Biochemist: The target is an orphan protein from Gammaproteobacteria, possibly just one domain of it: MSLGIVSLLFYSQVSLAAVQDEINHLLGFVASTHCQYERNGEYHLGPKALAHIEKKYAYYKKEIKTAEDFIALSATKSSMSGREYLVHCPNQTVIPSKTWLLMELKAFRSLKAAQ

The starting antibody Fv, numbered sequentially along each chain, is: VH: EVQLVQSGAEVKKPGASVKVSCKASGYGATINEVYWVRQAPGQGLEWIGEIDDLDDSINFNEKFKSRATLTVDTSTSTAYLELSSLRSEDTAVYYCARQKDTSYWGQGTLVTVSS VL: DIQMTQSPSSLSASVGDRVTITCKASQNVKKYLAWFQQKPGKAPKGLIYSATKLFSGVPSRFSGSGSGTDFTLTISSLQPEDFATYYCQQYSRVPDTFGQGTKVEIK

Here is the predicted structure of the unmutated complex.
Amino acid sequence: MSLGIVSLLFYSQVSLAAVQDEINHLLGFVASTHCQYERNGEYHLGPKALAHIEKKYAYYKKEIKTAEDFIALSATKSSMSGREYLVHCPNQTVIPSKTWLLMELKAFRSLKAAQ
Amino acid sequence: EVQLVQSGAEVKKPGASVKVSCKASGYGATINEVYWVRQAPGQGLEWIGEIDDLDDSINFNEKFKSRATLTVDTSTSTAYLELSSLRSEDTAVYYCARQKDTSYWGQGTLVTVSS
Amino acid sequence: DIQMTQSPSSLSASVGDRVTITCKASQNVKKYLAWFQQKPGKAPKGLIYSATKLFSGVPSRFSGSGSGTDFTLTISSLQPEDFATYYCQQYSRVPDTFGQGTKVEIK
């Protein structure tokens, strides 16, 4: 009984910290990218892409419960038009921002699980 | 229920400017993003541009880029289109619109440019 | 700019008819296509977005299909209030562009 109660409380607190760690990782990943971030036909470097994503993160904060929610609401597509954000990396095929960030999230989770 | 309410009809001389307002009204009404379309008498629809304050994005049809200014005042829930250096071919009804899962259009603002 | 070409430019139909209007883009616009209805003296009203999705409050007799360059708006059973001009719009690339319109008239 006491182990079960402690595990639920500990799991809940770890889960909150784990989500925030994941979001912070993705923000840093965007900030430091050498790729160009295309939004509504215009190209932005990492710091400007980060500033925009942070603005949307703050706007959607109450609705964001997971890193996947963060990606979907803050970094996937224009809220107005539905046009997807795109990422242009040197010598690579253009990919959606959603795909780019989900790949990084998966890599981050694999690294954390190995620790 | 949200409505977009535009400013009244304008009569202008060539070379003047016009500023059309578009106010979101209704309970909980906000405006972060809008696009502008015009329709000359007896003609089809022409996209002027869009402003998305959440995306930090302003895009114009190149035809208007040097003469048009788009702004949003979130504190008054009002978007503005200013068009300068007016010509007779700018005579049209000007519409503001926003689209999500519901289509919202202003009632239109007739701008007449004549000497 | 992406040119949007509608067919036909006008048509005459009776209440109850199935009406189809096509829209062809000069370049691939993926799913980023909308359909609008406009009655004389009124603002346009959105019908379809993302090629196939109905805006809230739009009757189910309206449907959209297609992707890429070829798109269709269908009215399954034309109603008296459906006599209007219909426009397609691509919003894949700036500037957004509209088709020239299709006028649906009473026969």

How does it sit?

Structural biologist: All structures and binding effects here are computed, not measured. I call antibody residues heavy or light; unmarked residues are the target's. Heavy CDR-H2 lies against a target helix carrying K55, K56, Y59 and Y60, and reaches N40. On a nearby target loop, M80 rests against the heavy chain, while R83 forms salt bridges with heavy E50 and light D96.

Biochemist: The first trial is heavy V34I/E50Y with light Y91Q. Heavy V34 grazes M80, heavy E50 contacts M80 and R83, and light Y91 touches S81 and hydrogen-bonds to R83 through its backbone. Verdict?

Structural biologist: Predicted to be detrimental, with no reliable pose. Tyrosine cannot replace the glutamate's salt bridge, which may contribute.

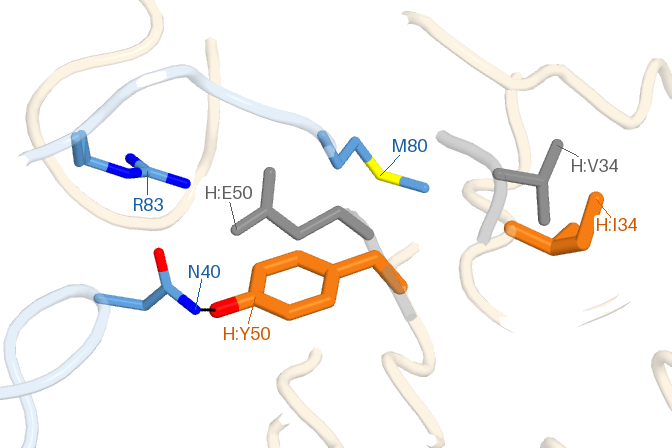
Heavy V34I/E50Y near target M80 and R83, with old side chains gray, new ones orange and target residues blue. Dashes in these pictures mark polar contacts in a single prediction; only those that persist from model to model count as bonds in the text.

Biochemist: Next is heavy Y35F/E50D/L54E. Heavy Y35 brushes M80, heavy E50 pairs with R83, and heavy L54 nestles among K56, Y59 and Y60. Does binding improve?

Structural biologist: No, a predicted regression, and placement is uncertain. A carboxylate may suit those aromatic rings less than leucine does.

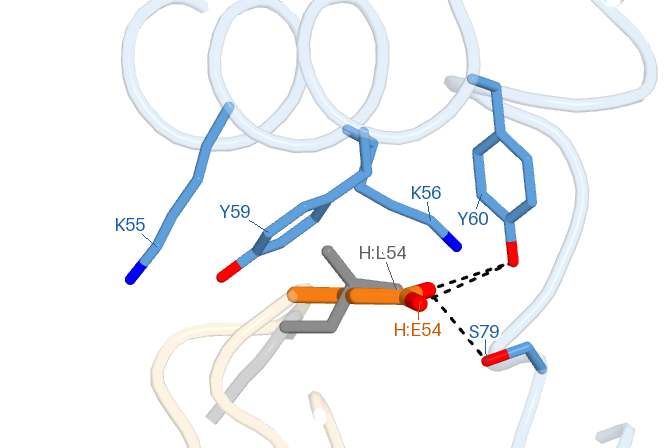
Heavy L54E beside target K56, Y59 and Y60.

Biochemist: Take heavy I51V/S57P with light V94I. Heavy I51 grazes M80, heavy S57 hydrogen-bonds to N40, and light V94 has no stable contact. What is expected?

Structural biologist: Likely impaired binding, without a dependable pose. Proline restricts the backbone and might distort CDR-H2.

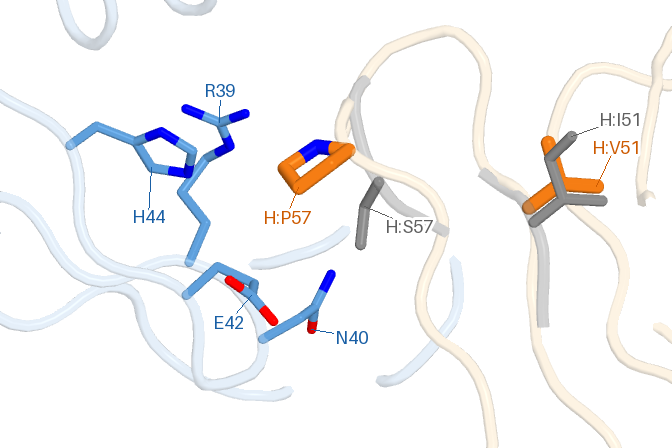
Heavy I51V/S57P near target R39 and N40.

Biochemist: In heavy Y35W/I58N with light Y91Q, the old heavy residues skim M80 and E42 respectively, and light Y91 meets S81 and R83. Would this compromise the hold?

Structural biologist: Yes, likely so. The pose is unresolved, leaving the cause unclear.

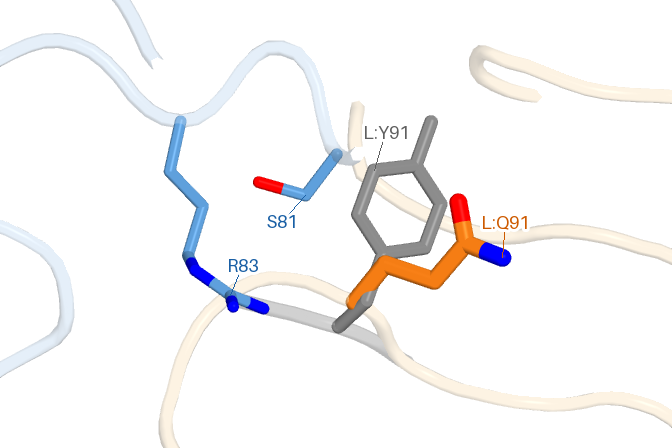
Light Y91Q beside target S81 and R83.

Biochemist: Now heavy N32P/S57N/Q99M. Heavy N32 brushes Y59, heavy S57 bonds to N40, and heavy Q99 grazes M80. Your verdict?

Structural biologist: Predicted to be beneficial, and all three carry forward. Heavy P32 has no stable contact, heavy N57 rests against N40 without the hydrogen bond, and heavy M99 still only grazes M80. These contacts don't explain the gain.

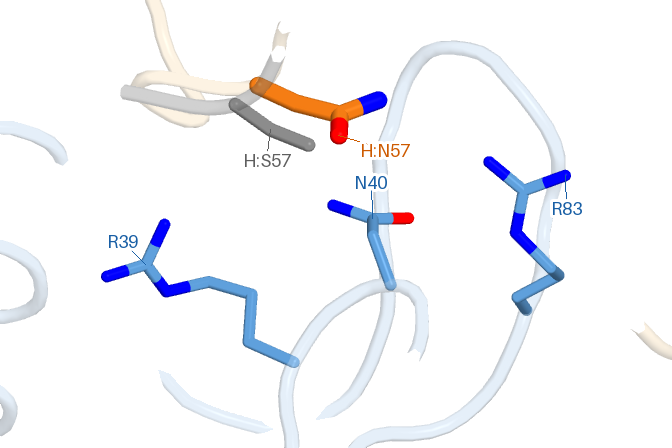
Heavy S57N near target R39, N40 and R83.

Biochemist: On that design, consider heavy E33T/L54I with light Y32F. Heavy E33 touches M80, heavy L54 sits against the helix, and light Y32 contacts R83 and hydrogen-bonds to the E84 backbone. An improvement?

Structural biologist: No, a large predicted regression, with no trustworthy pose. Phenylalanine lacks the hydroxyl, and isoleucine's earlier branching may fit the helix poorly.

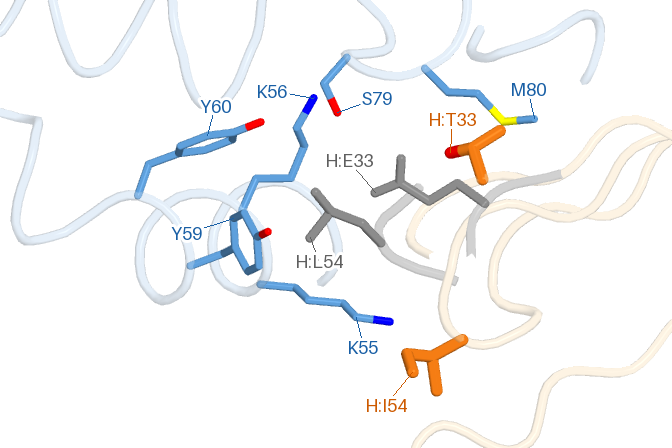
Heavy E33T/L54I, laid onto the earlier design's pose, near target Y59, Y60 and M80.

Biochemist: What is expected of heavy D52N/N57S with light V94I? Heavy D52 lies against M80, heavy N57 against N40, and light V94 has no regular partner.

Structural biologist: Likely much weaker binding than the best design so far, with placement unsettled. Undoing heavy S57N may matter, but it isn't isolated.

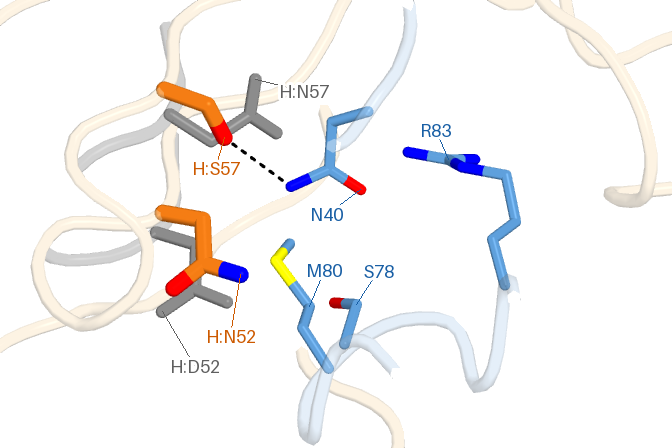
Heavy D52N/N57S near target N40 and M80.

Biochemist: Then heavy Y35L/K100Y with light Y32F. Heavy Y35 now presses against M80, heavy K100 in CDR-H3 bonds to the S79 backbone, and light Y32 meets R83 and E84. Would the hold suffer?

Structural biologist: Yes, probably. No convincing pose emerges; removing a ring beside methionine and altering hydrogen-bond donors could both cost something.

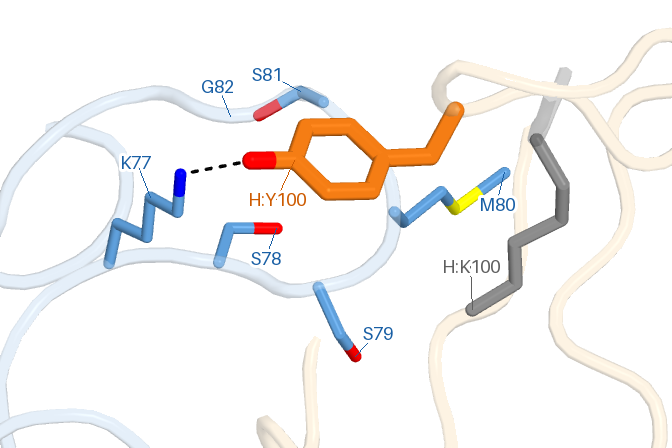
Heavy K100Y beside target S79 and M80.

Biochemist: Verdict on heavy D52E/D56T with light Y91T? Heavy D52 touches M80, heavy D56 forms a salt bridge with K55, and light Y91 contacts S81 and R83.

Structural biologist: Detrimental, by prediction. The pose shifts: heavy E52 bonds to N40, S78 and Y85, and light T91 to the S81 backbone. Heavy T56 loses K55, and heavy L54 leaves K56 and Y60. The new bonds apparently don't repay the loosened helix contact.

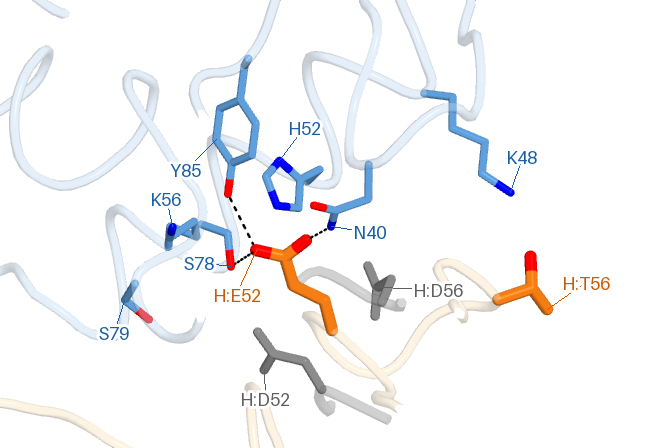
Heavy D52E/D56T near target N40, H52, S78 and Y85.

Biochemist: Next, heavy E33D/D52S/D53W. Heavy E33 and D52 touch M80, and heavy D53 bonds to K55 through its backbone. Does binding improve?

Structural biologist: Yes, a large predicted improvement, and all three carry forward. Heavy W53 keeps the backbone bond and lies against K55 and Y59. Heavy S52 stays against M80, while heavy D33 only skims it. Heavy D55 trades bonds to N40, H52 and Y85 for S78. Tryptophan plausibly suits the lysine's hydrocarbon stem and the tyrosine ring, though the credit is shared.

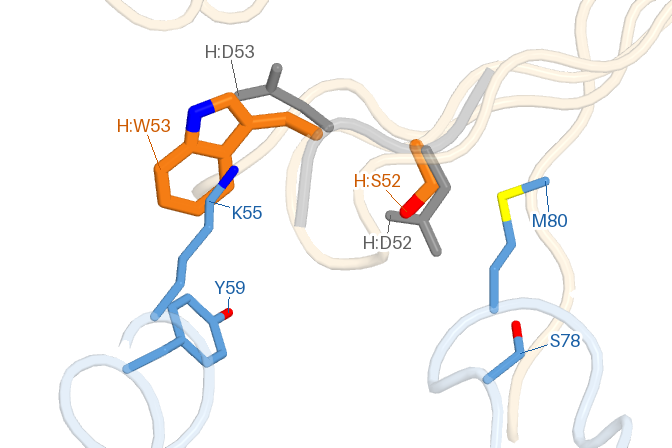
Heavy D52S/D53W beside target K55, Y59 and M80.

Biochemist: From there, take heavy D33E/N57Y with light V29I. Heavy D33 skims M80, heavy N57 touches N40, and light V29 has no lasting contact. The expected outcome?

Structural biologist: Likely greatly impaired. Heavy E33 bonds to S79 and heavy Y57 reaches M80, while light I29 remains uninvolved. The salt bridge from heavy E50 to R83 disappears, perhaps displaced by the bulky tyrosine.

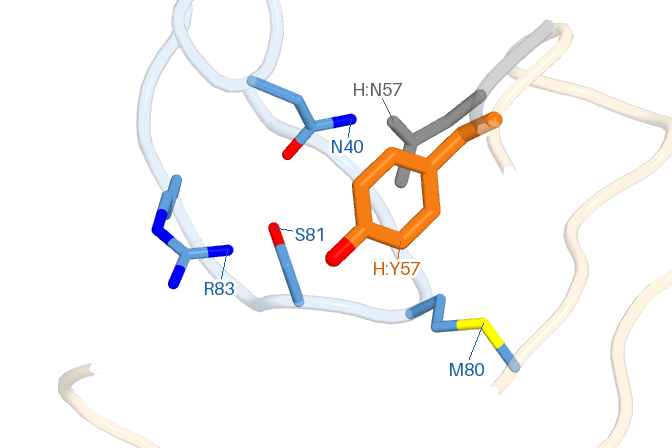
Heavy N57Y near target N40, M80 and R83.

Biochemist: Would heavy D56E with light Y32F/Y91R compromise the hold? Heavy D56 engages H52 and K55, and both light tyrosines contact R83.

Structural biologist: Yes, likely severely. Heavy E56 adds a salt bridge to R39, but light F32 loses R83 and light R91 scarcely reaches it. Placing one arginine near another may be repulsive.

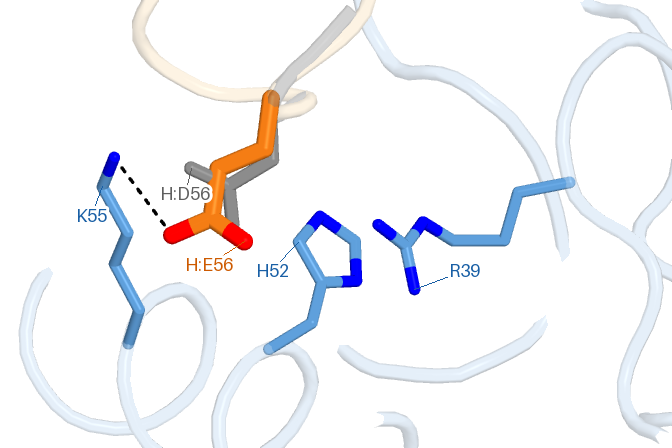
Heavy D56E beside target R39, H52 and K55.

Biochemist: Now heavy S52D/N57S with light S92Y. Heavy S52 touches M80, heavy N57 touches N40, and light S92 brushes R83. Verdict?

Structural biologist: Predicted to be strongly detrimental. Heavy D52 bonds to S78, while heavy D55 loses that bond and heavy Y35 leaves M80. Heavy S57 and light Y92 only graze their partners. The aspartates may compete for S78.

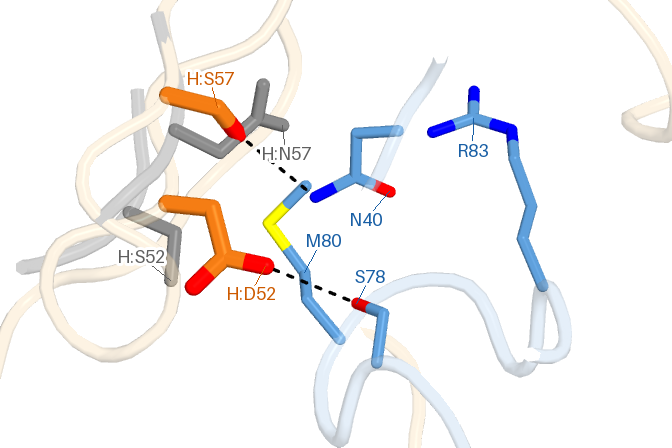
Heavy S52D/N57S near target N40, S78 and M80.

Biochemist: In heavy V34I/S52V/L54F, heavy V34 grazes M80, heavy S52 rests against it, and heavy L54 contacts the helix and S79. Is that an improvement?

Structural biologist: No, a large predicted regression, without a credible pose. The larger side chains may crowd the site.

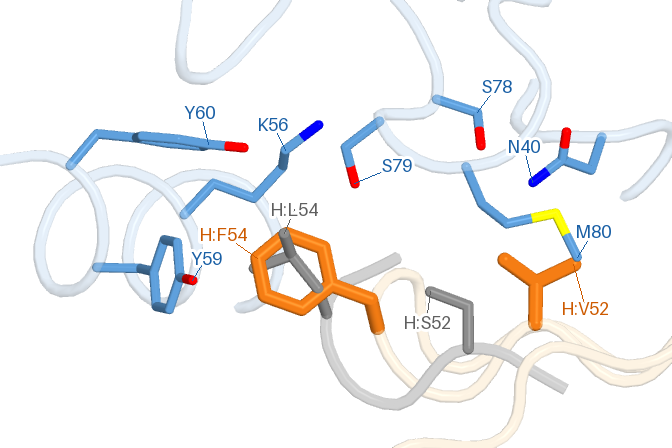
Heavy S52V/L54F near target Y59, Y60 and M80.

Biochemist: What about heavy D55E/D56M with light Y32F? Heavy D55 binds R39, K56 and the S78 to M80 stretch, heavy D56 engages H52 and K55, and light Y32 touches R83.

Structural biologist: Binding is likely impaired. Heavy E55 keeps the K56 salt bridge and gains bonds to N40 and Y85, and light F32 touches G82 and R83. Heavy M56 lies against K55 but cannot pair with its charge, and heavy E50 and S52 slip off M80. Those losses may outweigh the gains.

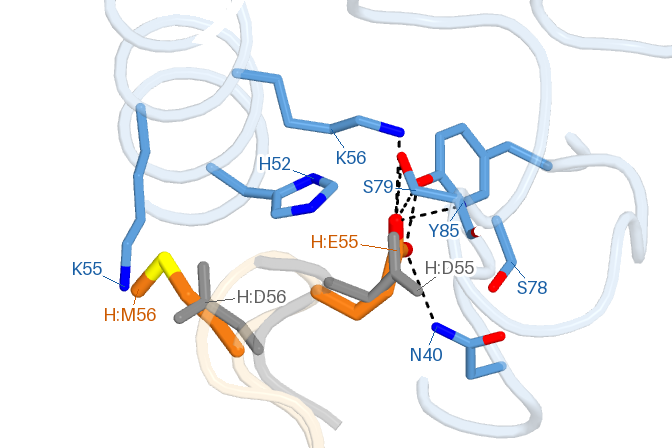
Heavy D55E/D56M near target N40, K55, K56 and Y85.

Biochemist: Consider heavy W53D/D56H/N59E. Heavy W53 covers K55 and Y59, heavy D56 engages H52 and K55, and heavy N59 brushes N40. Would the hold weaken?

Structural biologist: Yes, likely by a lot, and the pose is uncertain. Both the ring and the acid that met K55 are replaced, a plausible cause.

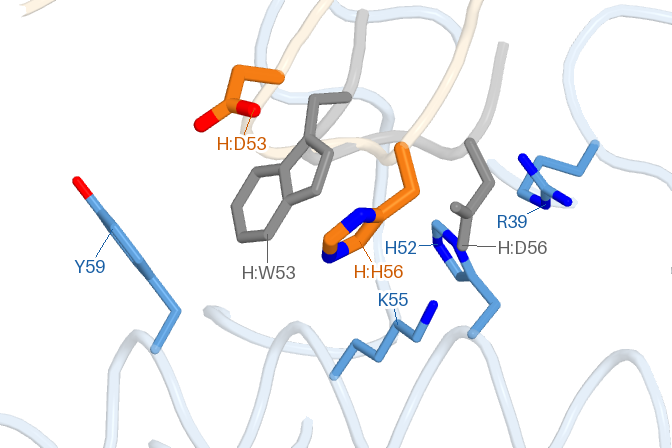
Heavy W53D/D56H beside target H52, K55 and Y59.

Biochemist: Which design is best overall?

Structural biologist: The one with heavy N32P/E33D/D52S/D53W/S57N/Q99M and the original light chain. It is predicted to bind far better than the start, with a moderately confident interface: VH: EVQLVQSGAEVKKPGASVKVSCKASGYGATIPDVYWVRQAPGQGLEWIGEISWLDDNINFNEKFKSRATLTVDTSTSTAYLELSSLRSEDTAVYYCARMKDTSYWGQGTLVTVSS VL: DIQMTQSPSSLSASVGDRVTITCKASQNVKKYLAWFQQKPGKAPKGLIYSATKLFSGVPSRFSGSGSGTDFTLTISSLQPEDFATYYCQQYSRVPDTFGQGTKVEIK

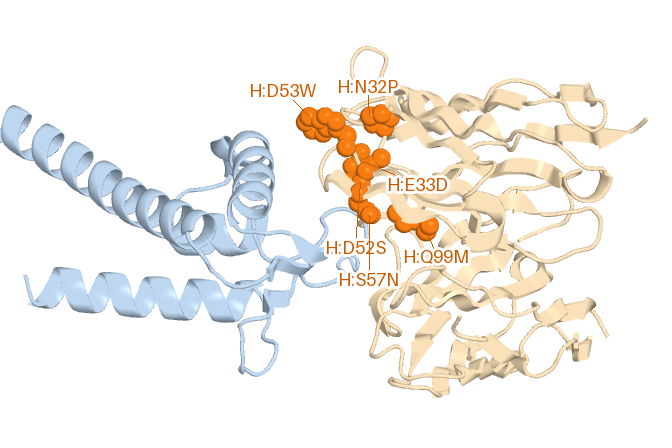
The final complex, with the target pale blue, the binder pale orange and changed side chains as orange spheres.

Biochemist: So what does this target want?

Structural biologist: Mutations always came in groups, so individual preferences are inferred. Against the target helix, the predictions favor tryptophan at heavy 53, leucine at heavy 54, and aspartates at heavy 55 and 56 to meet K56 and K55. Around M80 they favor heavy Y35 and a small serine at heavy 52, with asparagine at heavy 57 beside N40. R83 is best served by the acids heavy E50 and light D96, alongside light Y32 and Y91. The predictions disfavor reshaping heavy L54, crowding M80, putting positive charge near R83, and trading established salt bridges or packing for extra hydrogen bonds.